Engineer: The target is shikimate kinase from a Gammaproteobacteria bacterium: MNIFIVGPMGSGKSTVGKIISSELFLTFYDTDAEIESRTGASIDWIFDLEGEEGFRKRESGILGELAELNSIVLSTGGGIILSDSNRDTLSSRGTVFYLATPINVQLERTSKDKDRPLLKDGDPGKILEKLHDERVSLYEEVADYVVNTENLSSQEVASEIIKLVKNYG

The starting binder is a nanobody: EVQLVESGGGQVETGGSLRLSCQASGSISSIKRMAWFRQRPGKEREFVATIWFYEDYITYGSSVKGRFTISRDNAKSTVYLQMNSLKPEDTAVYYCYAKEPGRSSWGQGTQVTVSS

In silico complex, binder last:
Amino acid sequence: MNIFIVGPMGSGKSTVGKIISSELFLTFYDTDAEIESRTGASIDWIFDLEGEEGFRKRESGILGELAELNSIVLSTGGGIILSDSNRDTLSSRGTVFYLATPINVQLERTSKDKDRPLLKDGDPGKILEKLHDERVSLYEEVADYVVNTENLSSQEVASEIIKLVKNYG
Amino acid sequence: EVQLVESGGGQVETGGSLRLSCQASGSISSIKRMAWFRQRPGKEREFVATIWFYEDYITYGSSVKGRFTISRDNAKSTVYLQMNSLKPEDTAVYYCYAKEPGRSSWGQGTQVTVSS
Repeated sequence: MNIFIVGPMGSGKSTVGKIISSELFLTFYDTDAEIESRTGASIDWIFDLEGEEGFRKRESGILGELAELNSIVLSTGGGIILSDSNRDTLSSRGTVFYLATPINVQLERTSKDKDRPLLKDGDPGKILEKLHDERVSLYEEVADYVVNTENLSSQEVASEIIKLVKNYG
Repeated sequence: EVQLVESGGGQVETGGSLRLSCQASGSISSIKRMAWFRQRPGKEREFVATIWFYEDYITYGSSVKGRFTISRDNAKSTVYLQMNSLKPEDTAVYYCYAKEPGRSSWGQGTQVTVSS
């Protein structure tokens, strides 16, 4: 059983994933954390040195490795679904949960994290709206389930996912 | 295997309405959600609306929210898209989509043309 969590930055994927992994006795991974661990560099620094293209290559490589494992919960970066190959891997190797999160919630959560390369320049609200418009079709396409996180705590979102996995999964 | 058949497309004037239908057949018991996507001329396929069969959770694409309504008739294995206040920008091929664990299915599409 592999549980893959997709969705925009600020949707709570890592927090929700950690709760699920603890309750279901699965191993938790986070694609961004794995990239940082293996390179010894922050995501921000990788973007500065290698650009977005370099980061996306590393992201796809890490996904390919982790998706070969079993009994994991994987929190993924918000742009992981941009690659056709990544969407195929996610869809074929696990159950995909899209955390649908309103822009205002994303904005509040990301304002506390200054290591978000895609939000460095410009109006964060407009950037998040643009990212949503570009990506929502890909999240909806790859997802087995969609969970609206509006007005739900991370514990409540995790409980909903666990219920879905046990009843339908 | 799941088969999806769309109907209800056609030509309508700006401000008009159309109702699309998608009938699912075959091994339908495993379907988790159904959705509508569309492909406008020269554009990538985009999300329009989805209905998730567990608890009837529904979401819409931002360009259609408030004008389109997705609904489901469980007795007939049919999903509908009511399209109101149509605009020329809504001209597209509309595709029915069904998602089941590890598999997705697409209809052949139905043309909607909104004339000014």

How does it sit?

Analyst: Numbering runs sequentially along each chain, not by an antibody scheme. All structures here are models, and all binding effects are predictions computed from them. The nanobody covers the target's C-terminal region. Its framework residues F37, F47 and W106 lie against the helix bearing target S137, E140 and E141. Binder R33 and K99 form salt bridges with target E140 and D144 respectively, while CDR2 aromatics cover target Y145, V146, L164 and Y168.

Engineer: What does K32->I in CDR1 do?

Analyst: Predicted affinity is essentially unchanged, so the parent, our best design so far, stays. Isoleucine keeps lysine's packing on target Y145 and adds D144, but cannot hydrogen-bond to the Y168 backbone. The gain and loss may cancel.

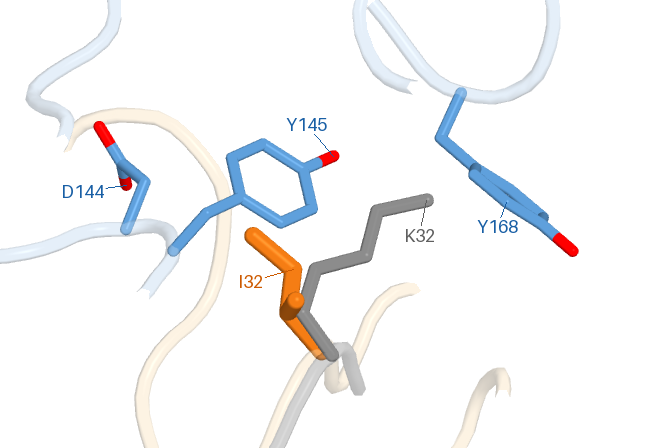
K32->I near target D144, Y145 and Y168, with the old side chain gray, the new one orange and target residues blue. Throughout, dashed lines are the polar contacts of just the one model drawn; the text follows the consensus of the predictions, so the two can differ.

Engineer: And W52->N in CDR2 with K99->N in CDR3?

Analyst: The modelled interface improves, and both carry forward. Binder position 52 trades packing on target Y145 and L164 for a hydrogen bond to the V146 backbone. Position 99 loses its salt bridge to target D144 and hydrogen bond to S91. This variant alone cannot apportion the credit.

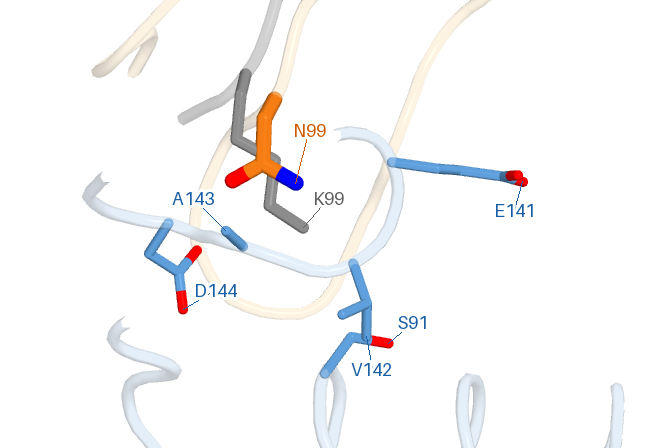
K99->N beside target S91 and E141 through D144.

Engineer: What about T59->R in CDR2 with N99->H?

Analyst: The pair is predicted to be very harmful. The old residues only graze the target, T59 at E140 and N99 at A143 and D144. The variant has no reliable docking arrangement, so contacts cannot explain the loss or single out either substitution.

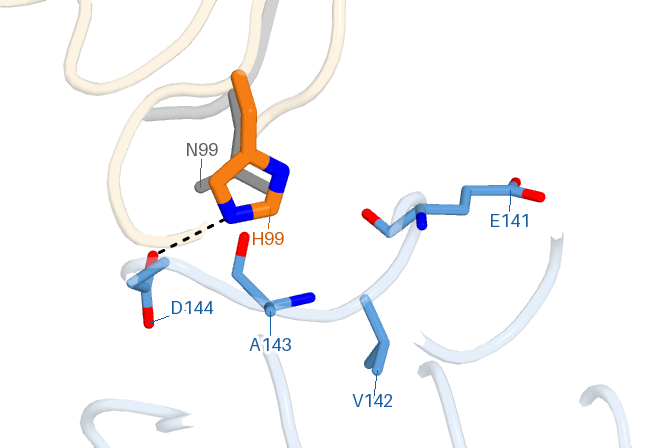
N99->H beside target E141 through D144.

Engineer: How do E100->K and P101->Y in CDR3 fare?

Analyst: They underperform in silico. Both original residues just brush target D144. Tyrosine gains a hydrogen bond to the target's Y168 backbone, while lysine finds no lasting partner. Losing proline's rigidity might cost more than that bond returns, though neither change is isolated.

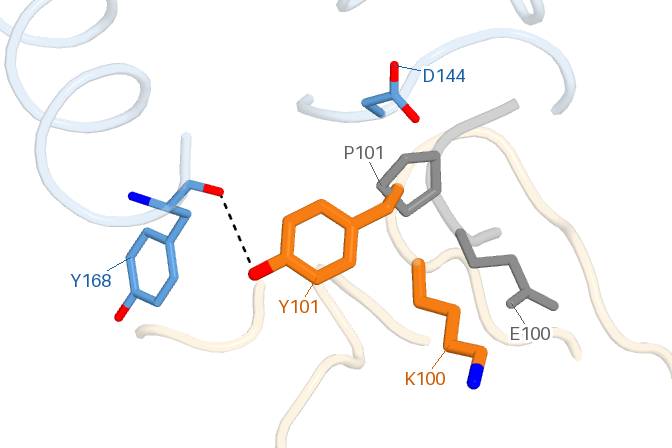
E100->K and P101->Y near target D144 and Y168.

Engineer: What happens with R33->T in CDR1?

Analyst: Predicted affinity decreases sharply. Arginine pairs with target E140, hydrogen-bonds to the E140 and A143 backbones and rests on V146. Short, neutral threonine probably cannot span that network, and the model finds no dependable placement.

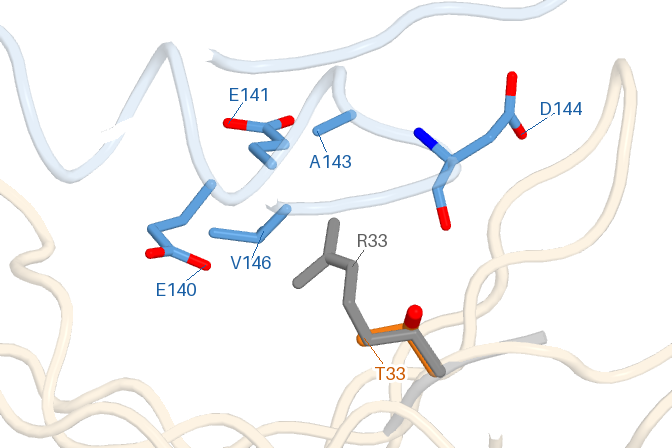
R33->T, overlaid on the parent's pose, near target E140, A143 and V146.

Engineer: And the reversion N99->K?

Analyst: It is predicted to bind more tightly and becomes the parent. Lysine again lies against target A143 and D144 and restores the D144 salt bridge, suiting this acidic loop. Only W52->N now differs from the start, so that substitution accounts for the earlier gain.

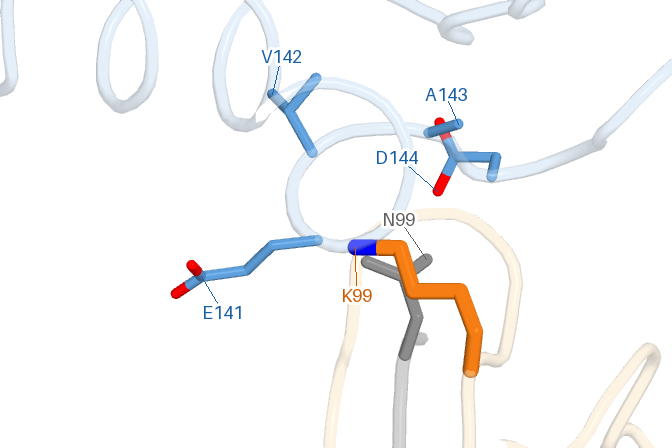
N99->K beside target E141 through D144.

Engineer: What does K32->R do?

Analyst: It outperforms the parent in silico and is kept. In that parent, lysine simply packs against target Y145 and Y168. Arginine lies along D144 and Y145, forms a salt bridge with D144 and hydrogen-bonds to Y145 and the G169 backbone. Its broad guanidinium group plausibly helps by serving several acceptors at once.

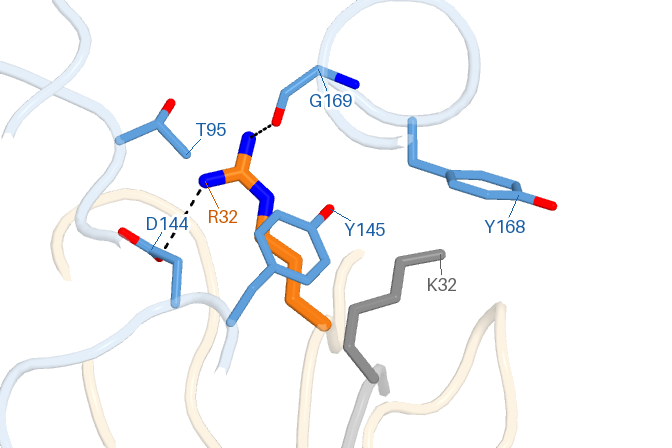
K32->R near target D144, Y145, Y168 and G169.

Engineer: How about N52->Y?

Analyst: It is predicted to be harmless but no better, so the parent stands. Tyrosine gives up the bond to the target's V146 backbone, covers D144, Y145 and V146, and hydrogen-bonds to E140. Binder R32 meanwhile loses its D144 salt bridge, perhaps offsetting those gains.

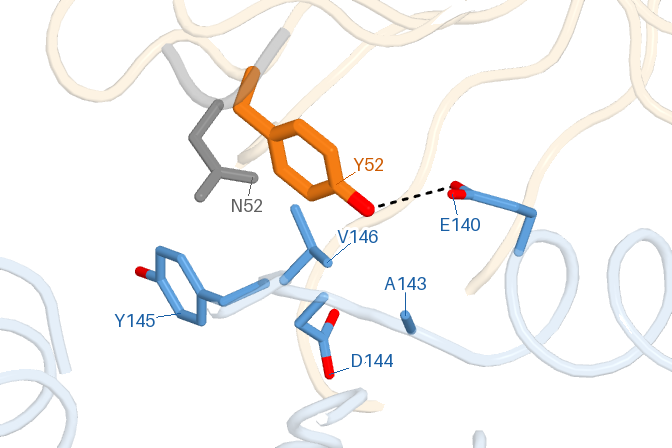
N52->Y near target E140, D144, Y145 and V146.

Engineer: And R33->N?

Analyst: The modelled interface deteriorates badly. Asparagine hydrogen-bonds to the target's D144 backbone, but arginine's bonds to E140 and A143 and its packing disappear. In this parent, leaving E140 without its partner appears costly.

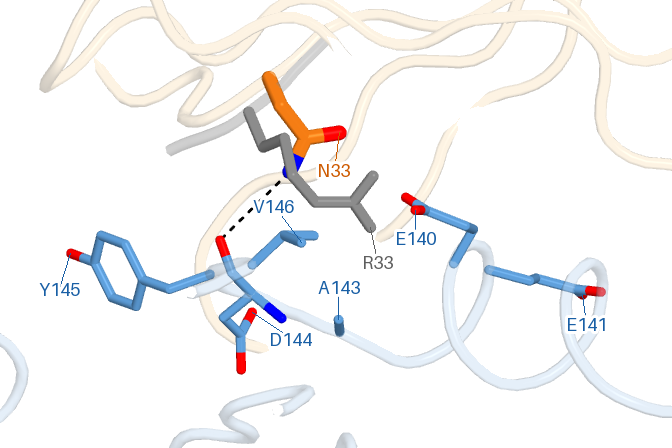
R33->N near target E140, A143, D144 and V146.

Engineer: What about Y54->F in CDR2 with K99->Q?

Analyst: The variant is predicted to bind far more weakly. Phenylalanine retains packing on target Y168 and adds L164. Glutamine turns the D144 salt bridge into a neutral hydrogen bond and loses the bond to S91. The missing charge is a plausible cause, but the two effects are not separated.

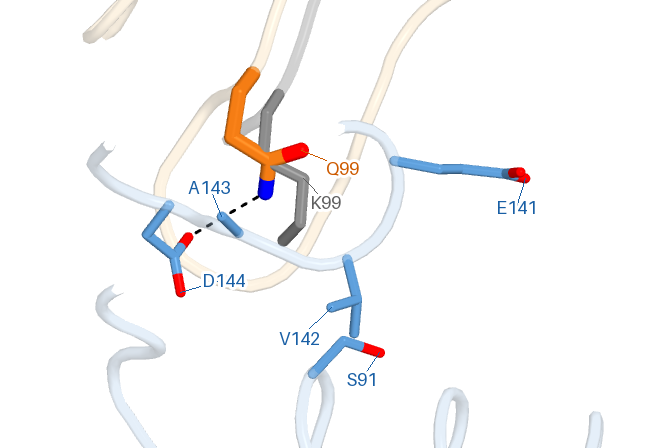
K99->Q near target S91, A143 and D144.

Engineer: And R32->L with Y97->R in CDR3?

Analyst: Predicted affinity decreases greatly. Leucine packs on target D144, Y145 and Y168 without any of arginine's polar bonds. Binder position 97 leaves target E141 for the E140 backbone. The whole nanobody shifts, losing N52's bond to target V146, and either substitution could be responsible.

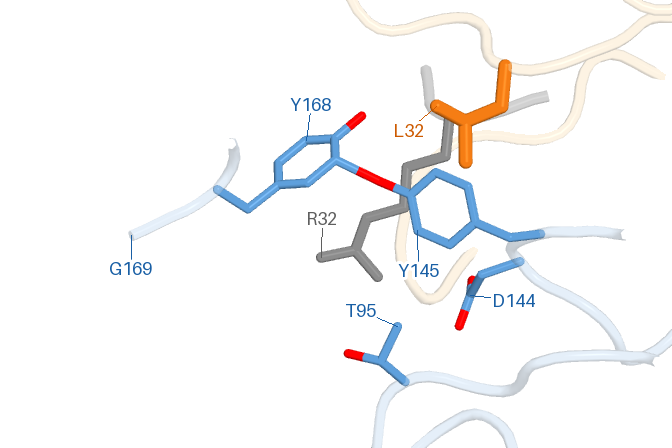
R32->L near target D144, Y145, Y168 and G169.

Engineer: What does R33->E do?

Analyst: It is predicted to be severely harmful, and no convincing binding mode emerges. It replaces the partner of target E140 with a negative charge facing a surface that also bears E141 and D144, so repulsion probably compounds the lost bonds.

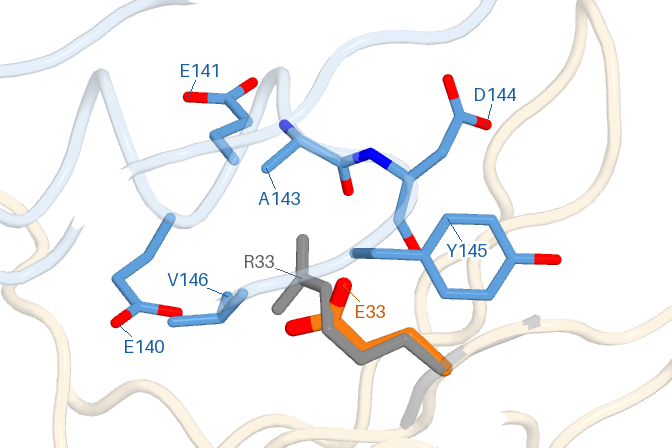
R33->E, overlaid on the parent's pose, near target E140, E141 and D144.

Engineer: How does R32->Y fare?

Analyst: It is predicted to bind more weakly. The ring rests against target Y145 and Y168 but loses arginine's links to D144 and G169. Binder N52 also loses its bond to target V146, and binder E55 its salt bridge to K163. Aromatic packing apparently cannot make up for these polar contacts.

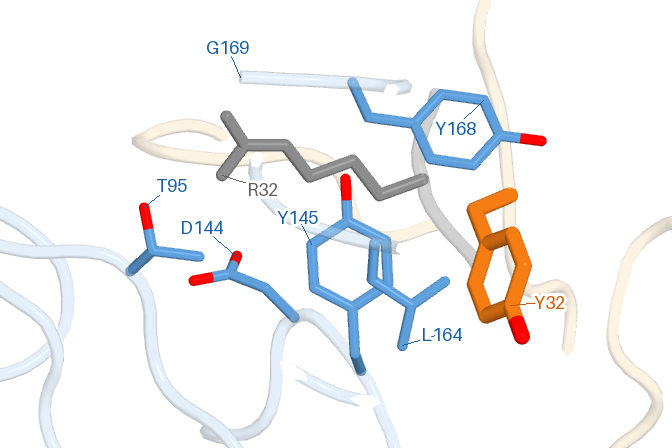
R32->Y near target D144, Y145, Y168 and G169.

Engineer: And Y97->A?

Analyst: The modelled interface deteriorates. Tyrosine packs against target E141 and hydrogen-bonds to its backbone, whereas alanine falls short of the target. Binder R32 also loses its hold on D144, suggesting that the ring helps seat the neighbouring loops.

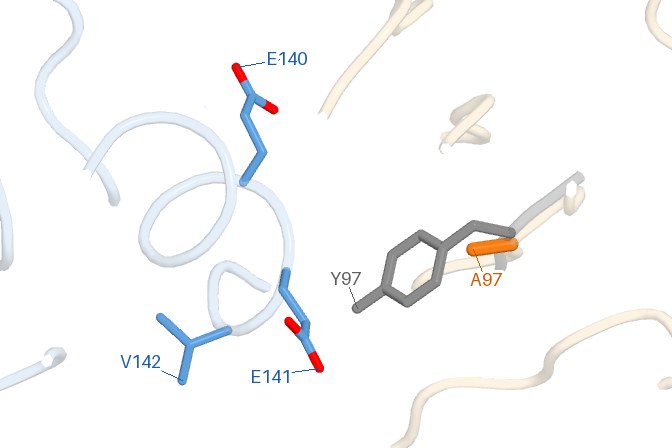
Y97->A beside target E140, E141 and V142.

Engineer: What about R32->Y together with Y54->R?

Analyst: The combination underperforms the parent in silico. Y32 again exchanges polar bonds for packing on target Y145 and Y168. R54 abandons Y168 and sits near the target's positive K163, a likely repulsion. Since R32->Y alone already lowers predicted affinity, the share due to R54 is unclear.

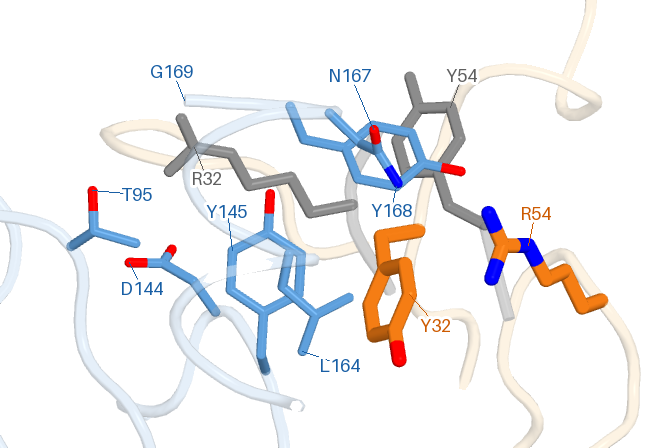
R32->Y and Y54->R near target D144, Y145, L164 and Y168.

Engineer: And R33->G?

Analyst: Predicted affinity falls steeply. With no side chain, glycine keeps none of arginine's contacts with target E140, A143 or V146. Binder K99 also loses its bonds to target S91 and D144, so the disruption seems to spread.

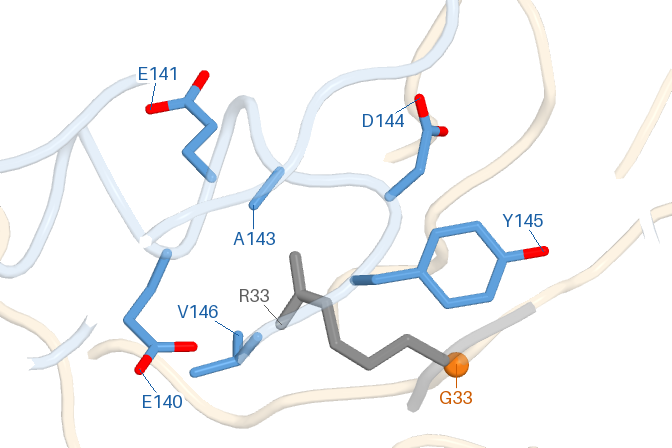
R33->G near target E140, A143, D144 and V146.

Engineer: What does Y54->Q do?

Analyst: It is predicted to be neutral, and the parent is retained. Glutamine packs on target Y168 as tyrosine does, so this contact apparently needs no aromatic ring.

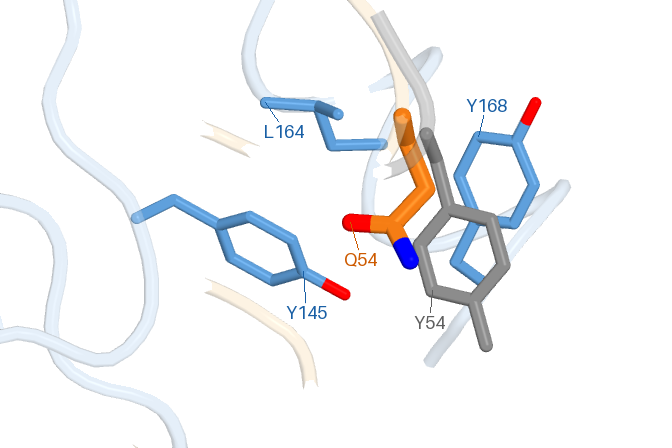
Y54->Q near target Y145, L164 and Y168.

Engineer: And R33->N together with N52->Y?

Analyst: The modelled interface improves, and both are kept, although in silico the first alone is very harmful and the second neutral. N33 loses the salt bridge to target E140 but hydrogen-bonds to the A143 and D144 backbones. Y52 trades its V146 backbone bond for packing across D144 to V146 and a hydrogen bond to E140, which binder T50 now engages too. Tyrosine seems to take over arginine's role at E140, while the smaller asparagine may give it room.

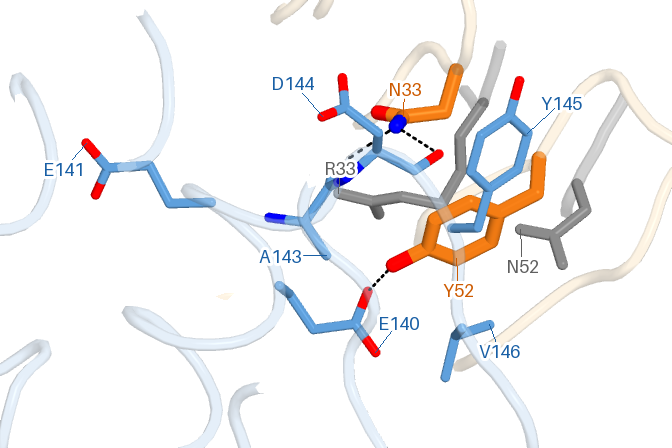
R33->N and N52->Y near target E140 and A143 through V146.

Engineer: Which design is best overall?

Analyst: That last variant, carrying K32->R, R33->N and W52->Y relative to the start. It is predicted to bind far more tightly than the starting nanobody, with a confidently modelled interface. Its sequence is: EVQLVESGGGQVETGGSLRLSCQASGSISSIRNMAWFRQRPGKEREFVATIYFYEDYITYGSSVKGRFTISRDNAKSTVYLQMNSLKPEDTAVYYCYAKEPGRSSWGQGTQVTVSS

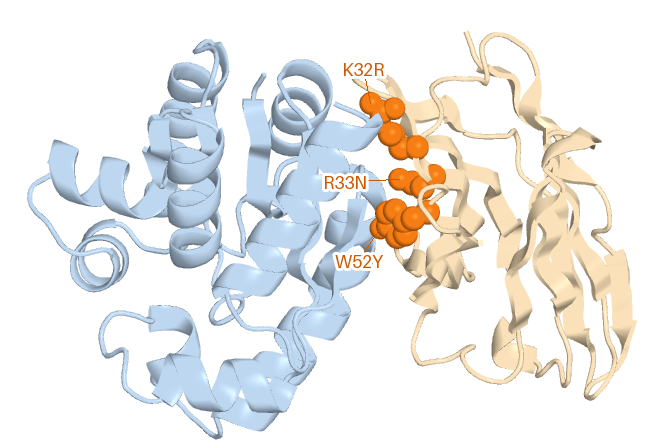
The final complex, with the target pale blue, the binder pale orange and side chains differing from the start as orange spheres.

Engineer: So what does this target want from a binder?

Analyst: The predictions favor hydrogen-bond donors and well-placed positive charges along the target's acidic stretch from E140 to D144. Binder positions 33 and 52 work as a pair: either arginine at 33 engages E140, or tyrosine at 52 does while asparagine at 33 bonds to the loop backbone. Lysine is favored at 99, opposite D144. Arginine is favored at 32, where it hydrogen-bonds to Y145 and the C-terminal backbone, though its salt bridge is absent from the final design. Tyrosine at 97 covers E141, with binder F37, F47 and W106 packing along the same helix, and position 54 accepts tyrosine or glutamine against Y168.

The predictions argue against an acidic residue at 33, shortening that side chain without another partner for E140, trimming Y97 to alanine, and swapping R32 for tyrosine. They also show that a substitution predicted to be harmful alone can help once its neighbour changes.